Designing a nanobody against an anti-sigma factor antagonist

The target is an anti-sigma factor antagonist, or possibly one domain of it. The site is a largely helical surface that mixes hydrophobic side chains with polar and charged ones.

Target sequence: MTDKKNGTTKEKLTFERKEASKGFVVLSLIGDLDMWTLPLAKERINGLVQEGKVKIVLDLERMNYIDSSGLGFFIGSLKKLRDAGGDLILINLNAYIYGIFKLIQLQHIIQTYDSLEEASKHF

Starting nanobody: EVQLVESGGGLVQPGRSLTLSCAASGSTSSIYIEGWYRQAPGKQRELVAAILLDLTYYADSVKGRFTISRDNAKNSIYLQMNSLRPEDTALYYCARNDFDLGLTTYWGQGTQVTVSS

Structure prediction before any mutation:
């Protein structure tokens, strides 16, 4: 069987996309965000920017795992979107991820909210 | 590895100003949060100001009096402290939180700020 192929046959990170009426995109990250899945996440952000979609909400409700590479992805994405005239907002951080954000004060730099409804008020 | 060196601390009277500097050297990722923390005797270290790209944060106790800035060419950050008060007396540290691989925080040695009449 093909289970040994190039990581793509057993994806640890998948995505769901939804367009919002106010012109921002909601992108759900599902699974693990680490050094092995980081290229997939970067590709999705790059693709949205190429489509002119630069106002993005990341929904983290179904994230299982994140490491320092994943935290770097949030910062790199914020910079890319801000440079393109947009912004990045995060929603539905679980207690583990939010605790990491508090430890390094990242919640003061990247807007985080408990719901999409709340986040939609800030674009 | 990153090395951080603070300077600019000293003894000043209330109402006066100081500028703290923090120069960074060594290898790091291109993505990091930098900030100023302070620790007064008998208290926990607290974040005073932080900067990421062009985004800034200030603790409520210093808003309007302190300004953080970054000089990318000198790989340095600054804390302009105006209208100093006795309660600003603390050991001030700069820190850099590197996010790419390994959630690593680099700390400077600290510089003392003492505000007394």
């Amino acid at each position: 069987m093909t289970d040994k192929k190039n990581g793509t046959t057993k994806e640890k990170l998948t995505f769901e996309r939804k367009e919002a009426s106010k012109g921002f995109v909601v992108l759900s990250l599902i699974g693990d965000l680490d050094m092995w899945t980081l290229p997939l996440a970067k590709e999705r952000i790059n693709g949205l920017v190429q489509e002119g979609k630069v106002k993005i909400v990341l929904d983290l409700e179904r994230m299982n795992y994140i490491d320092s590479s994943g935290l770097g992805f949030f910062i790199g994405s914020l910079k890319k979107l801000r440079d393109a005239g947009g912004d990045l907002i995060l929603i539905n951080l679980n207690a583990y991820i939010y605790g990491i954000f508090k430890l390094i004060q990242l919640q003061h730099i990247i807007q985080t909210y408990d719901s999409l409804e709340e986040a939609s008020k800030h674009f | 590895e990153v090395q951080l060196v603070e300077s600019g601390g000293g003894l000043v009277q209330p109402g006066r100003s100081l500028t703290l500097s923090c120069a960074a050297s060594g290898s790091t990722s291109s993505i990091y949060i930098e900030g100023w923390y302070r620790q007064a005797p008998g208290k926990q270290r607290e974040l005073v100001a932080a900067i990421l790209l062009d985004l800034t944060y200030y603790a409520d106790s210093v808003k309007g009096r302190f300004t953080i800035s970054r000089d990318n060419a000198k790989n340095s950050i600054y804390l302009q402290m105006n209208s100093l008060r006795p309660e600003d007396t603390a050991l001030y540290y700069c820190a850099r939180n590197d996010f790419d691989l390994g959630l690593t925080t680099y700390w400077g040695q600290g510089t003392q700020v003492t505000v007394s009449s």

All structures and binding changes here come from a computational model, and none is an experimental observation. Residues are numbered sequentially along each chain, not by an antibody scheme. Each mutant is made from and compared with the baseline, the best design so far, which is initially the starting nanobody.

What happens when the binder takes Y57Q in CDR2 and L101A in CDR3?

Prediction: The mutant is less likely to bind, by the model. Binder Y57 rests against target H108, while L101 has no stable partner. Losing the aromatic ring may be the cost, but the mutant cannot be placed reliably and neither mutation is tested alone.

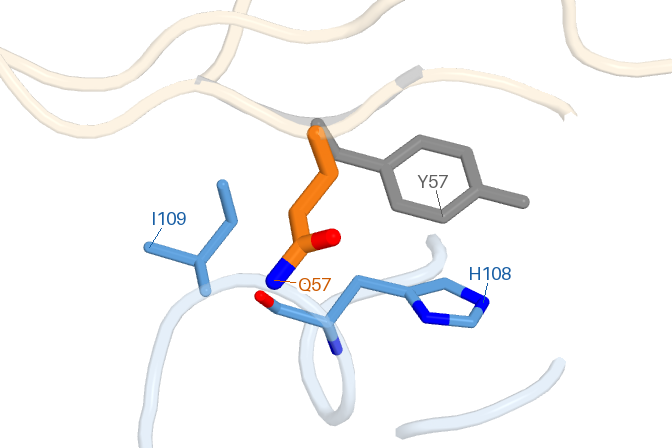
Y57Q overlaid on the earlier pose, with the old side chain in gray, the new one in orange and target H108 and I109 in blue. Dashes in these pictures mark polar contacts in a single prediction; the text goes by what most predictions agree on, which may be fewer bonds.

How does the binder fare with L55I in CDR2 and L103V in CDR3?

Prediction: Predicted binding is about the same, and the baseline stays. Binder L55 touches target I109, and binder L103 touches target L71. Both replacements remain aliphatic, which may explain the tolerance, though their own contacts are uncertain.

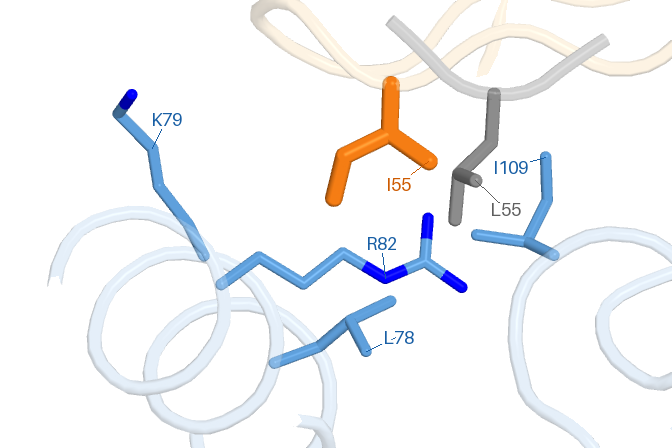
L55I with target L78, K79, R82 and I109.

What follows from pairing Y57N with L103Q?

Prediction: Predicted binding is reduced. Polar amides replace the ring against target H108 and the leucine against target L71. Either could weaken packing, but no dependable structure emerges to show how.

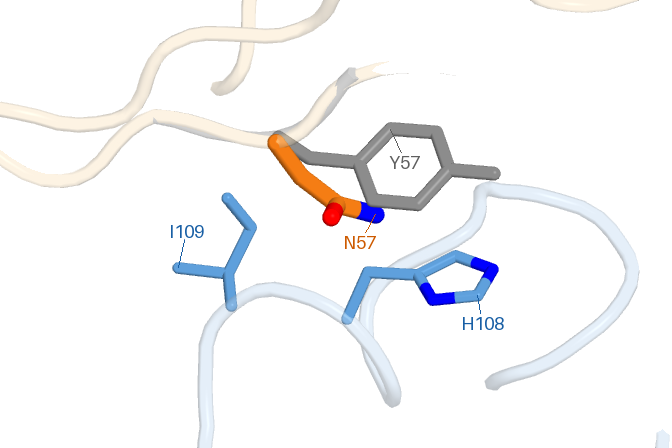
Y57N overlaid on the earlier pose, with target H108 and I109.

What does L52W do in CDR2?

Prediction: It makes binding less likely, by the model. Binder L52 lies against target I75 and I109. Tryptophan may be too bulky to fit beside these isoleucines, although its placement is unresolved.

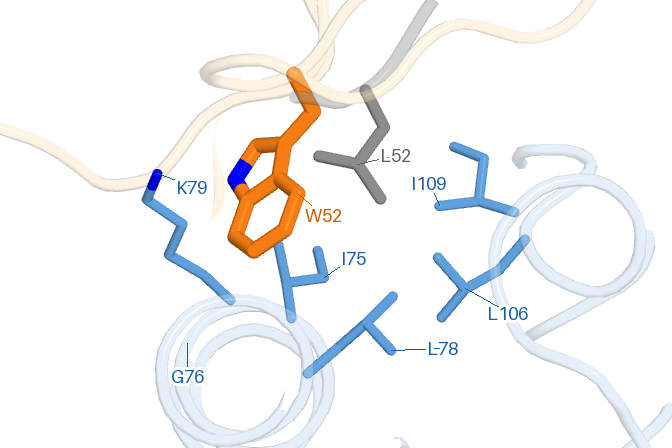
L52W with target I75, G76, L78, K79, L106 and I109.

What about L52V together with L103F?

Prediction: Predicted binding is greatly improved, and this mutant becomes the baseline. Binder V52 keeps both isoleucine contacts, while F103 extends from target L71 to I100 and I104 as well. Binder L53 also gains target I75, and binder F99 gains target S68. The new ring plausibly covers a hydrophobic patch more fully than leucine does, but the credit belongs to the pair.

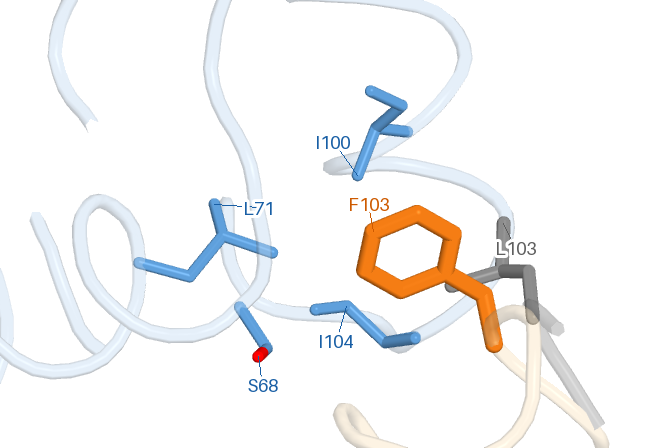
L103F with target S68, L71, I100 and I104, the old binder overlaid on the new pose.

How does T104P in CDR3 affect the design?

Prediction: The mutant is more likely to bind, by the model, so T104P is carried forward. Neither threonine nor proline holds a lasting target contact here. Elsewhere, binder N97 gains a hydrogen bond to the backbone of target L103, and binder F99 loses target S68. Proline restricts the backbone, so it may act by shaping the loop.

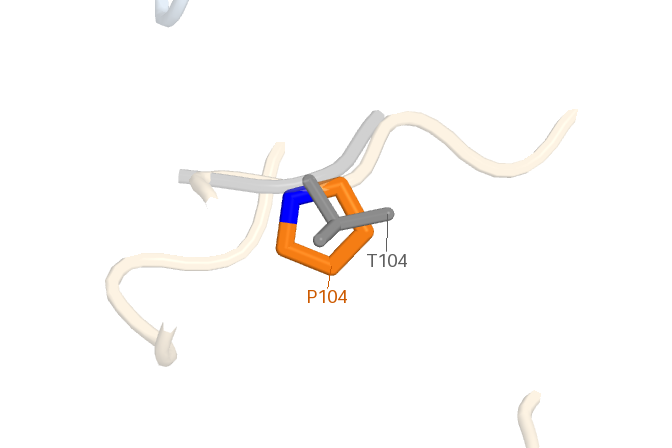
T104P, with no target residue near enough to draw.

What is the effect of L55F?

Prediction: Predicted binding is reduced. In this baseline, binder L55 meets target L78, K79 and I109. Phenylalanine keeps these and adds target R82, while binder L47 and F99 pick up target Q105 and G72, respectively. The contacts do not explain the decline: touching more of the target need not mean fitting it better.

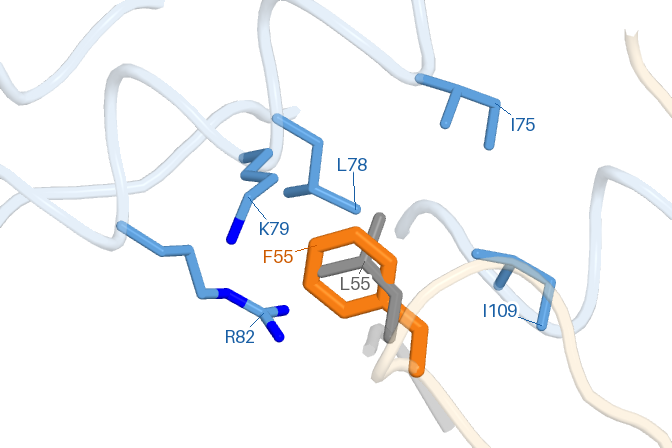
L55F with target I75, L78, K79, R82 and I109.

And L55G at the same position?

Prediction: Binding becomes far less likely, by the model. Glycine has no side chain to lay against target L78, K79 and I109, and it can loosen the loop. Both effects could contribute, though the mutant's position on the target is uncertain.

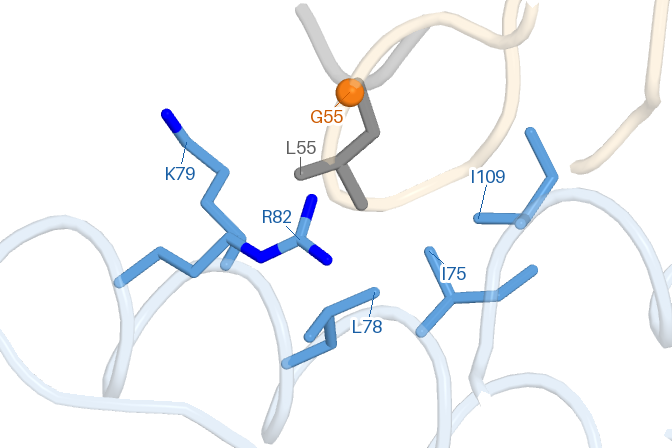
L55G overlaid on the earlier pose, with target I75, L78, K79, R82 and I109.

How does Y57M compare with the baseline?

Prediction: Predicted binding is sharply reduced, and no reliable complex emerges. This single mutation isolates the tyrosine that leans on target H108. A flexible hydrophobic chain apparently cannot stand in for its flat, hydroxyl-bearing ring.

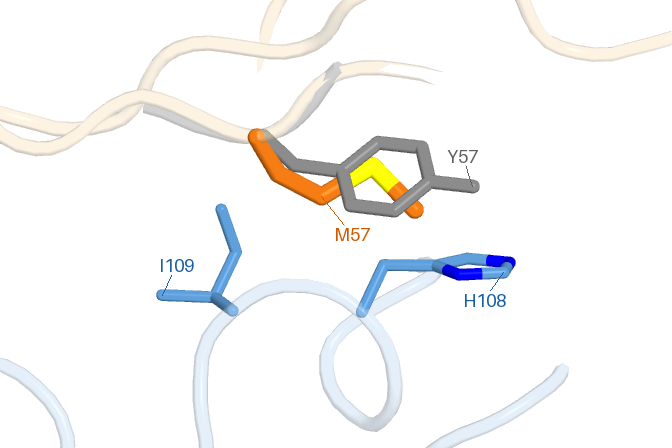
Y57M overlaid on the earlier pose, with target H108 and I109.

What happens with the neighbouring mutations L55Y and T56V?

Prediction: The mutant is much less likely to bind, by the model. Binder L55 nestles against target L78, K79 and I109, whereas T56 only grazes I109. The new contacts are unresolved. A poor fit for rings at position 55 would agree with L55F, but T56V may share the blame.

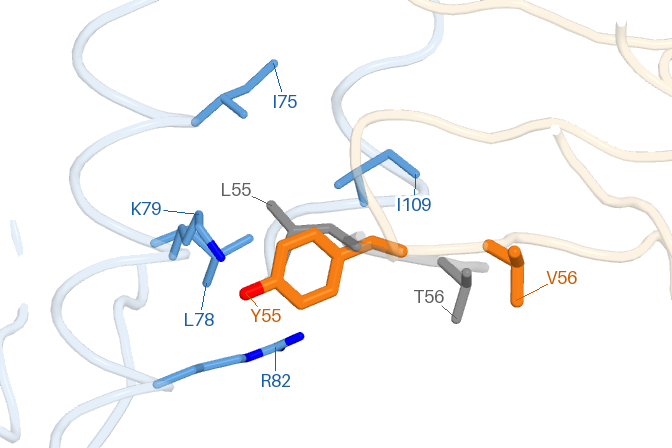
L55Y and T56V with target I75, L78, K79, R82 and I109.

What comes of combining T56L in CDR2 with F99Y in CDR3?

Prediction: There is a large reduction in predicted binding. Binder T56 hardly reaches the target, but F99 sits on target L71, I75 and I104. Tyrosine could bring a hydroxyl into that oily patch without a hydrogen-bond partner. With two mutations and no trustworthy structure, this remains a guess.

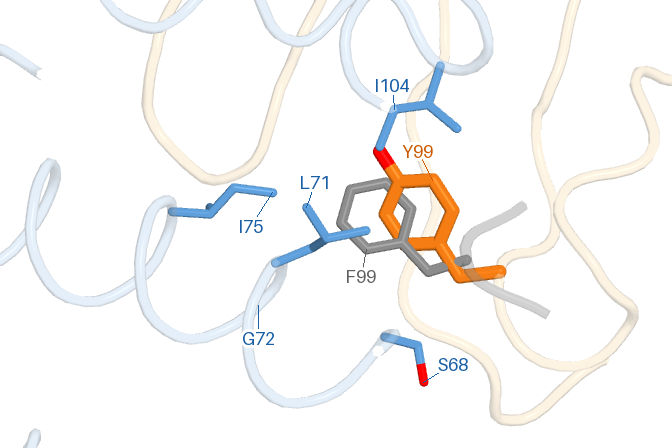
F99Y overlaid on the earlier pose, with target S68, L71, G72, I75 and I104.

How do F99L and L101S fare together?

Prediction: Predicted binding is improved, and both mutations join the baseline. Binder L99 keeps target L71 and I104, gives up I75, and forms a hydrogen bond from its own backbone to target S68. Framework residue L47 gains target Q105, while binder position 101 still has no regular partner. Leucine may let the loop settle differently, and serine may suit a spot outside the interface, but their effects cannot be separated.

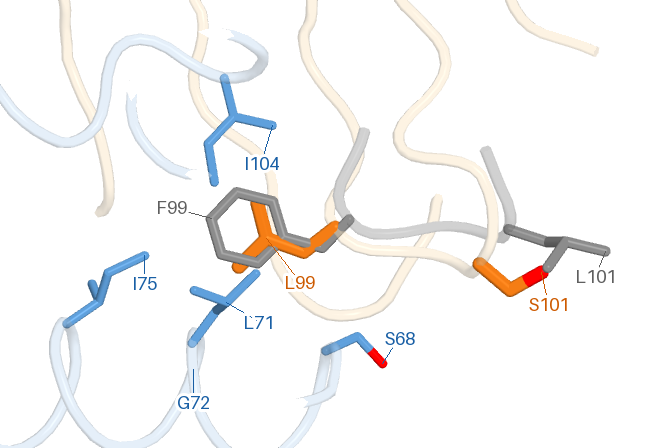
F99L and L101S with target S68, L71, G72, I75 and I104.

What do L55K and L99Y do to this baseline?

Prediction: By the model, they make binding far less likely. Lysine puts a positive charge where binder L55 meets target L78, I109 and the positively charged K79. Tyrosine brings bulk and a hydroxyl to where binder L99 meets target S68, L71 and I104. Either could be unfavorable, and the mutant has no well-defined placement to tell them apart.

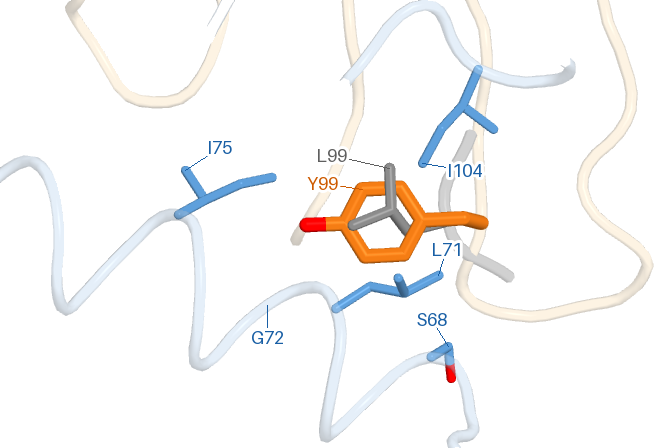
L99Y overlaid on the earlier pose, with target S68, L71, G72, I75 and I104.

What is the result of N97M with P104G in CDR3?

Prediction: Predicted binding is greatly reduced. Binder M97 retains the asparagine's contact with target I104 and adds Q105, while binder position 104 still lacks a stable contact. This does not account for the loss. Trading proline for flexible glycine may relax the loop, though methionine could also be responsible.

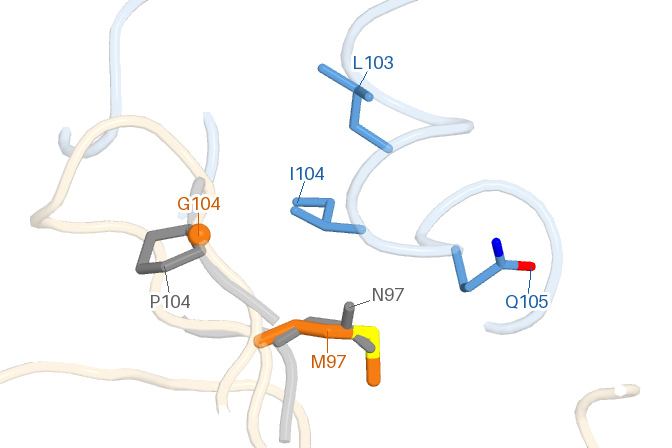
N97M and P104G with target L103, I104 and Q105.

How does the design respond to G102N in CDR3?

Prediction: Predicted binding is essentially unchanged, and the mutation is not kept. Neither glycine nor asparagine engages the target consistently, which probably explains why the swap matters so little.

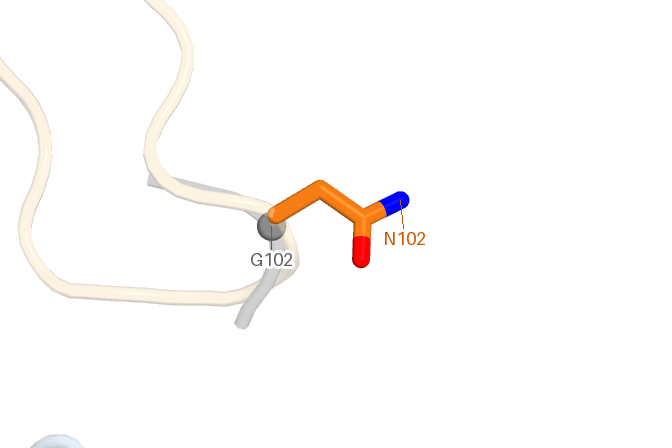
G102N, with no target residue near enough to draw.

What does Y57T bring?

Prediction: The mutant is less likely to bind, by the model. Binder T57 still touches target H108 and adds a hydrogen bond to its backbone, and binder T105 gains one to the backbone of target L103. However, binder I31 in CDR1 loses target I75, and binder L47 loses target Q105. The new bonds apparently do not make up for the missing ring and lost packing.

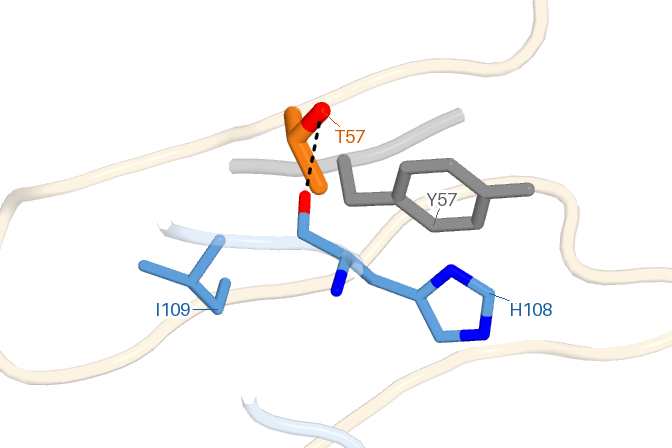
Y57T with target H108 and I109.

What if V52L and L99F restore two starting residues?

Prediction: Predicted binding is strongly reduced. Binder L52 keeps target I75 but loses I109, and binder F99 keeps target L71 and I104 but loses the hydrogen bond to S68. Binder I31 and L53 both leave target I75, and binder L47 leaves target Q105, although binder F103 gains target L103. The larger side chains may together shift how the nanobody sits.

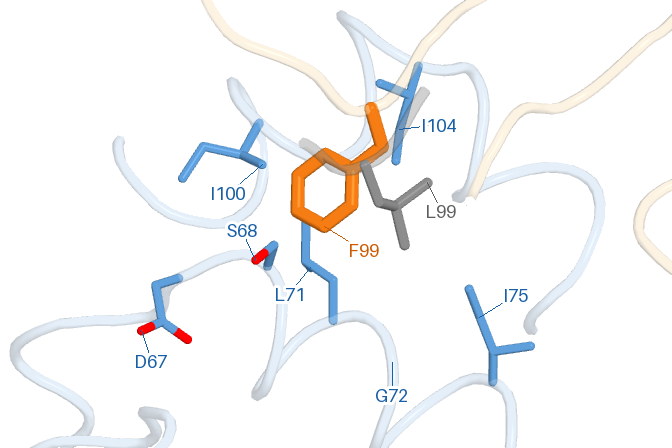
L99F with nearby target residues, including S68, L71, I75 and I104.

How does the binder fare with D54Y in CDR2 and L99I in CDR3?

Prediction: It is far less likely to bind, by the model. Binder D54 forms a salt bridge with target K79, despite lying near the like-charged D83, whereas Y54 finds no steady partner. Binder I99 touches target S68, L71 and I104 but lacks the backbone hydrogen bond. Binder I31 also loses target I75, and binder L53 loses target K79. The missing polar interactions are a plausible cause, though neither mutation is isolated.

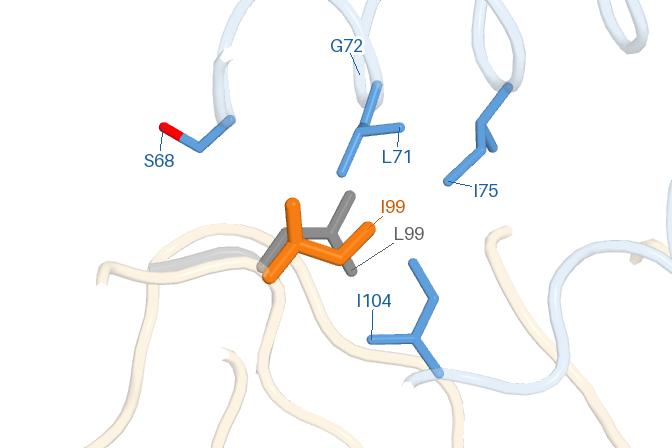
L99I with target S68, L71, G72, I75 and I104.

The best design carries L52V, F99L, L101S, L103F and T104P. By the model, it is far more likely to bind than the starting nanobody, and its interface is predicted with confidence.

Final sequence: EVQLVESGGGLVQPGRSLTLSCAASGSTSSIYIEGWYRQAPGKQRELVAAIVLDLTYYADSVKGRFTISRDNAKNSIYLQMNSLRPEDTALYYCARNDLDSGFPTYWGQGTQVTVSS

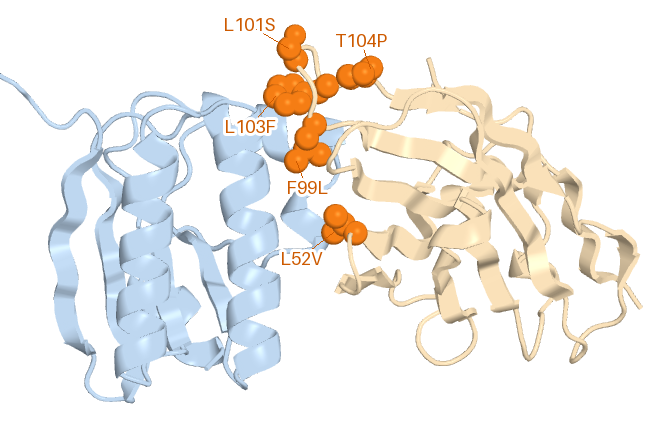
The whole final complex, with the target in pale blue, the binder in pale orange and the side chains that differ from the start as orange spheres.

Against this target, the predictions favor hydrophobic side chains of well-matched size, supported by a few polar contacts. In CDR3, that means phenylalanine at 103 across target L71, I100 and I104, and leucine at 99 with its backbone bonded to target S68. Each arrives with a second mutation, so its individual share is uncertain. Proline at binder position 104 helps in a single mutation, apparently indirectly.

In CDR2, the predictions favor compact valine at 52 against target I75 and I109, aspartate at 54 opposite target K79, leucine at 55 against target L78, K79 and I109, and tyrosine at 57 on target H108. Binder I31, I33, L47, L53 and N97 complete the interface. They argue against tryptophan at 52, glycine or phenylalanine at 55, and every tested replacement of Y57. On the weaker evidence of paired mutations, they also disfavor lysine or tyrosine at 55, tyrosine or isoleucine at 99, and giving up the salt bridge at 54.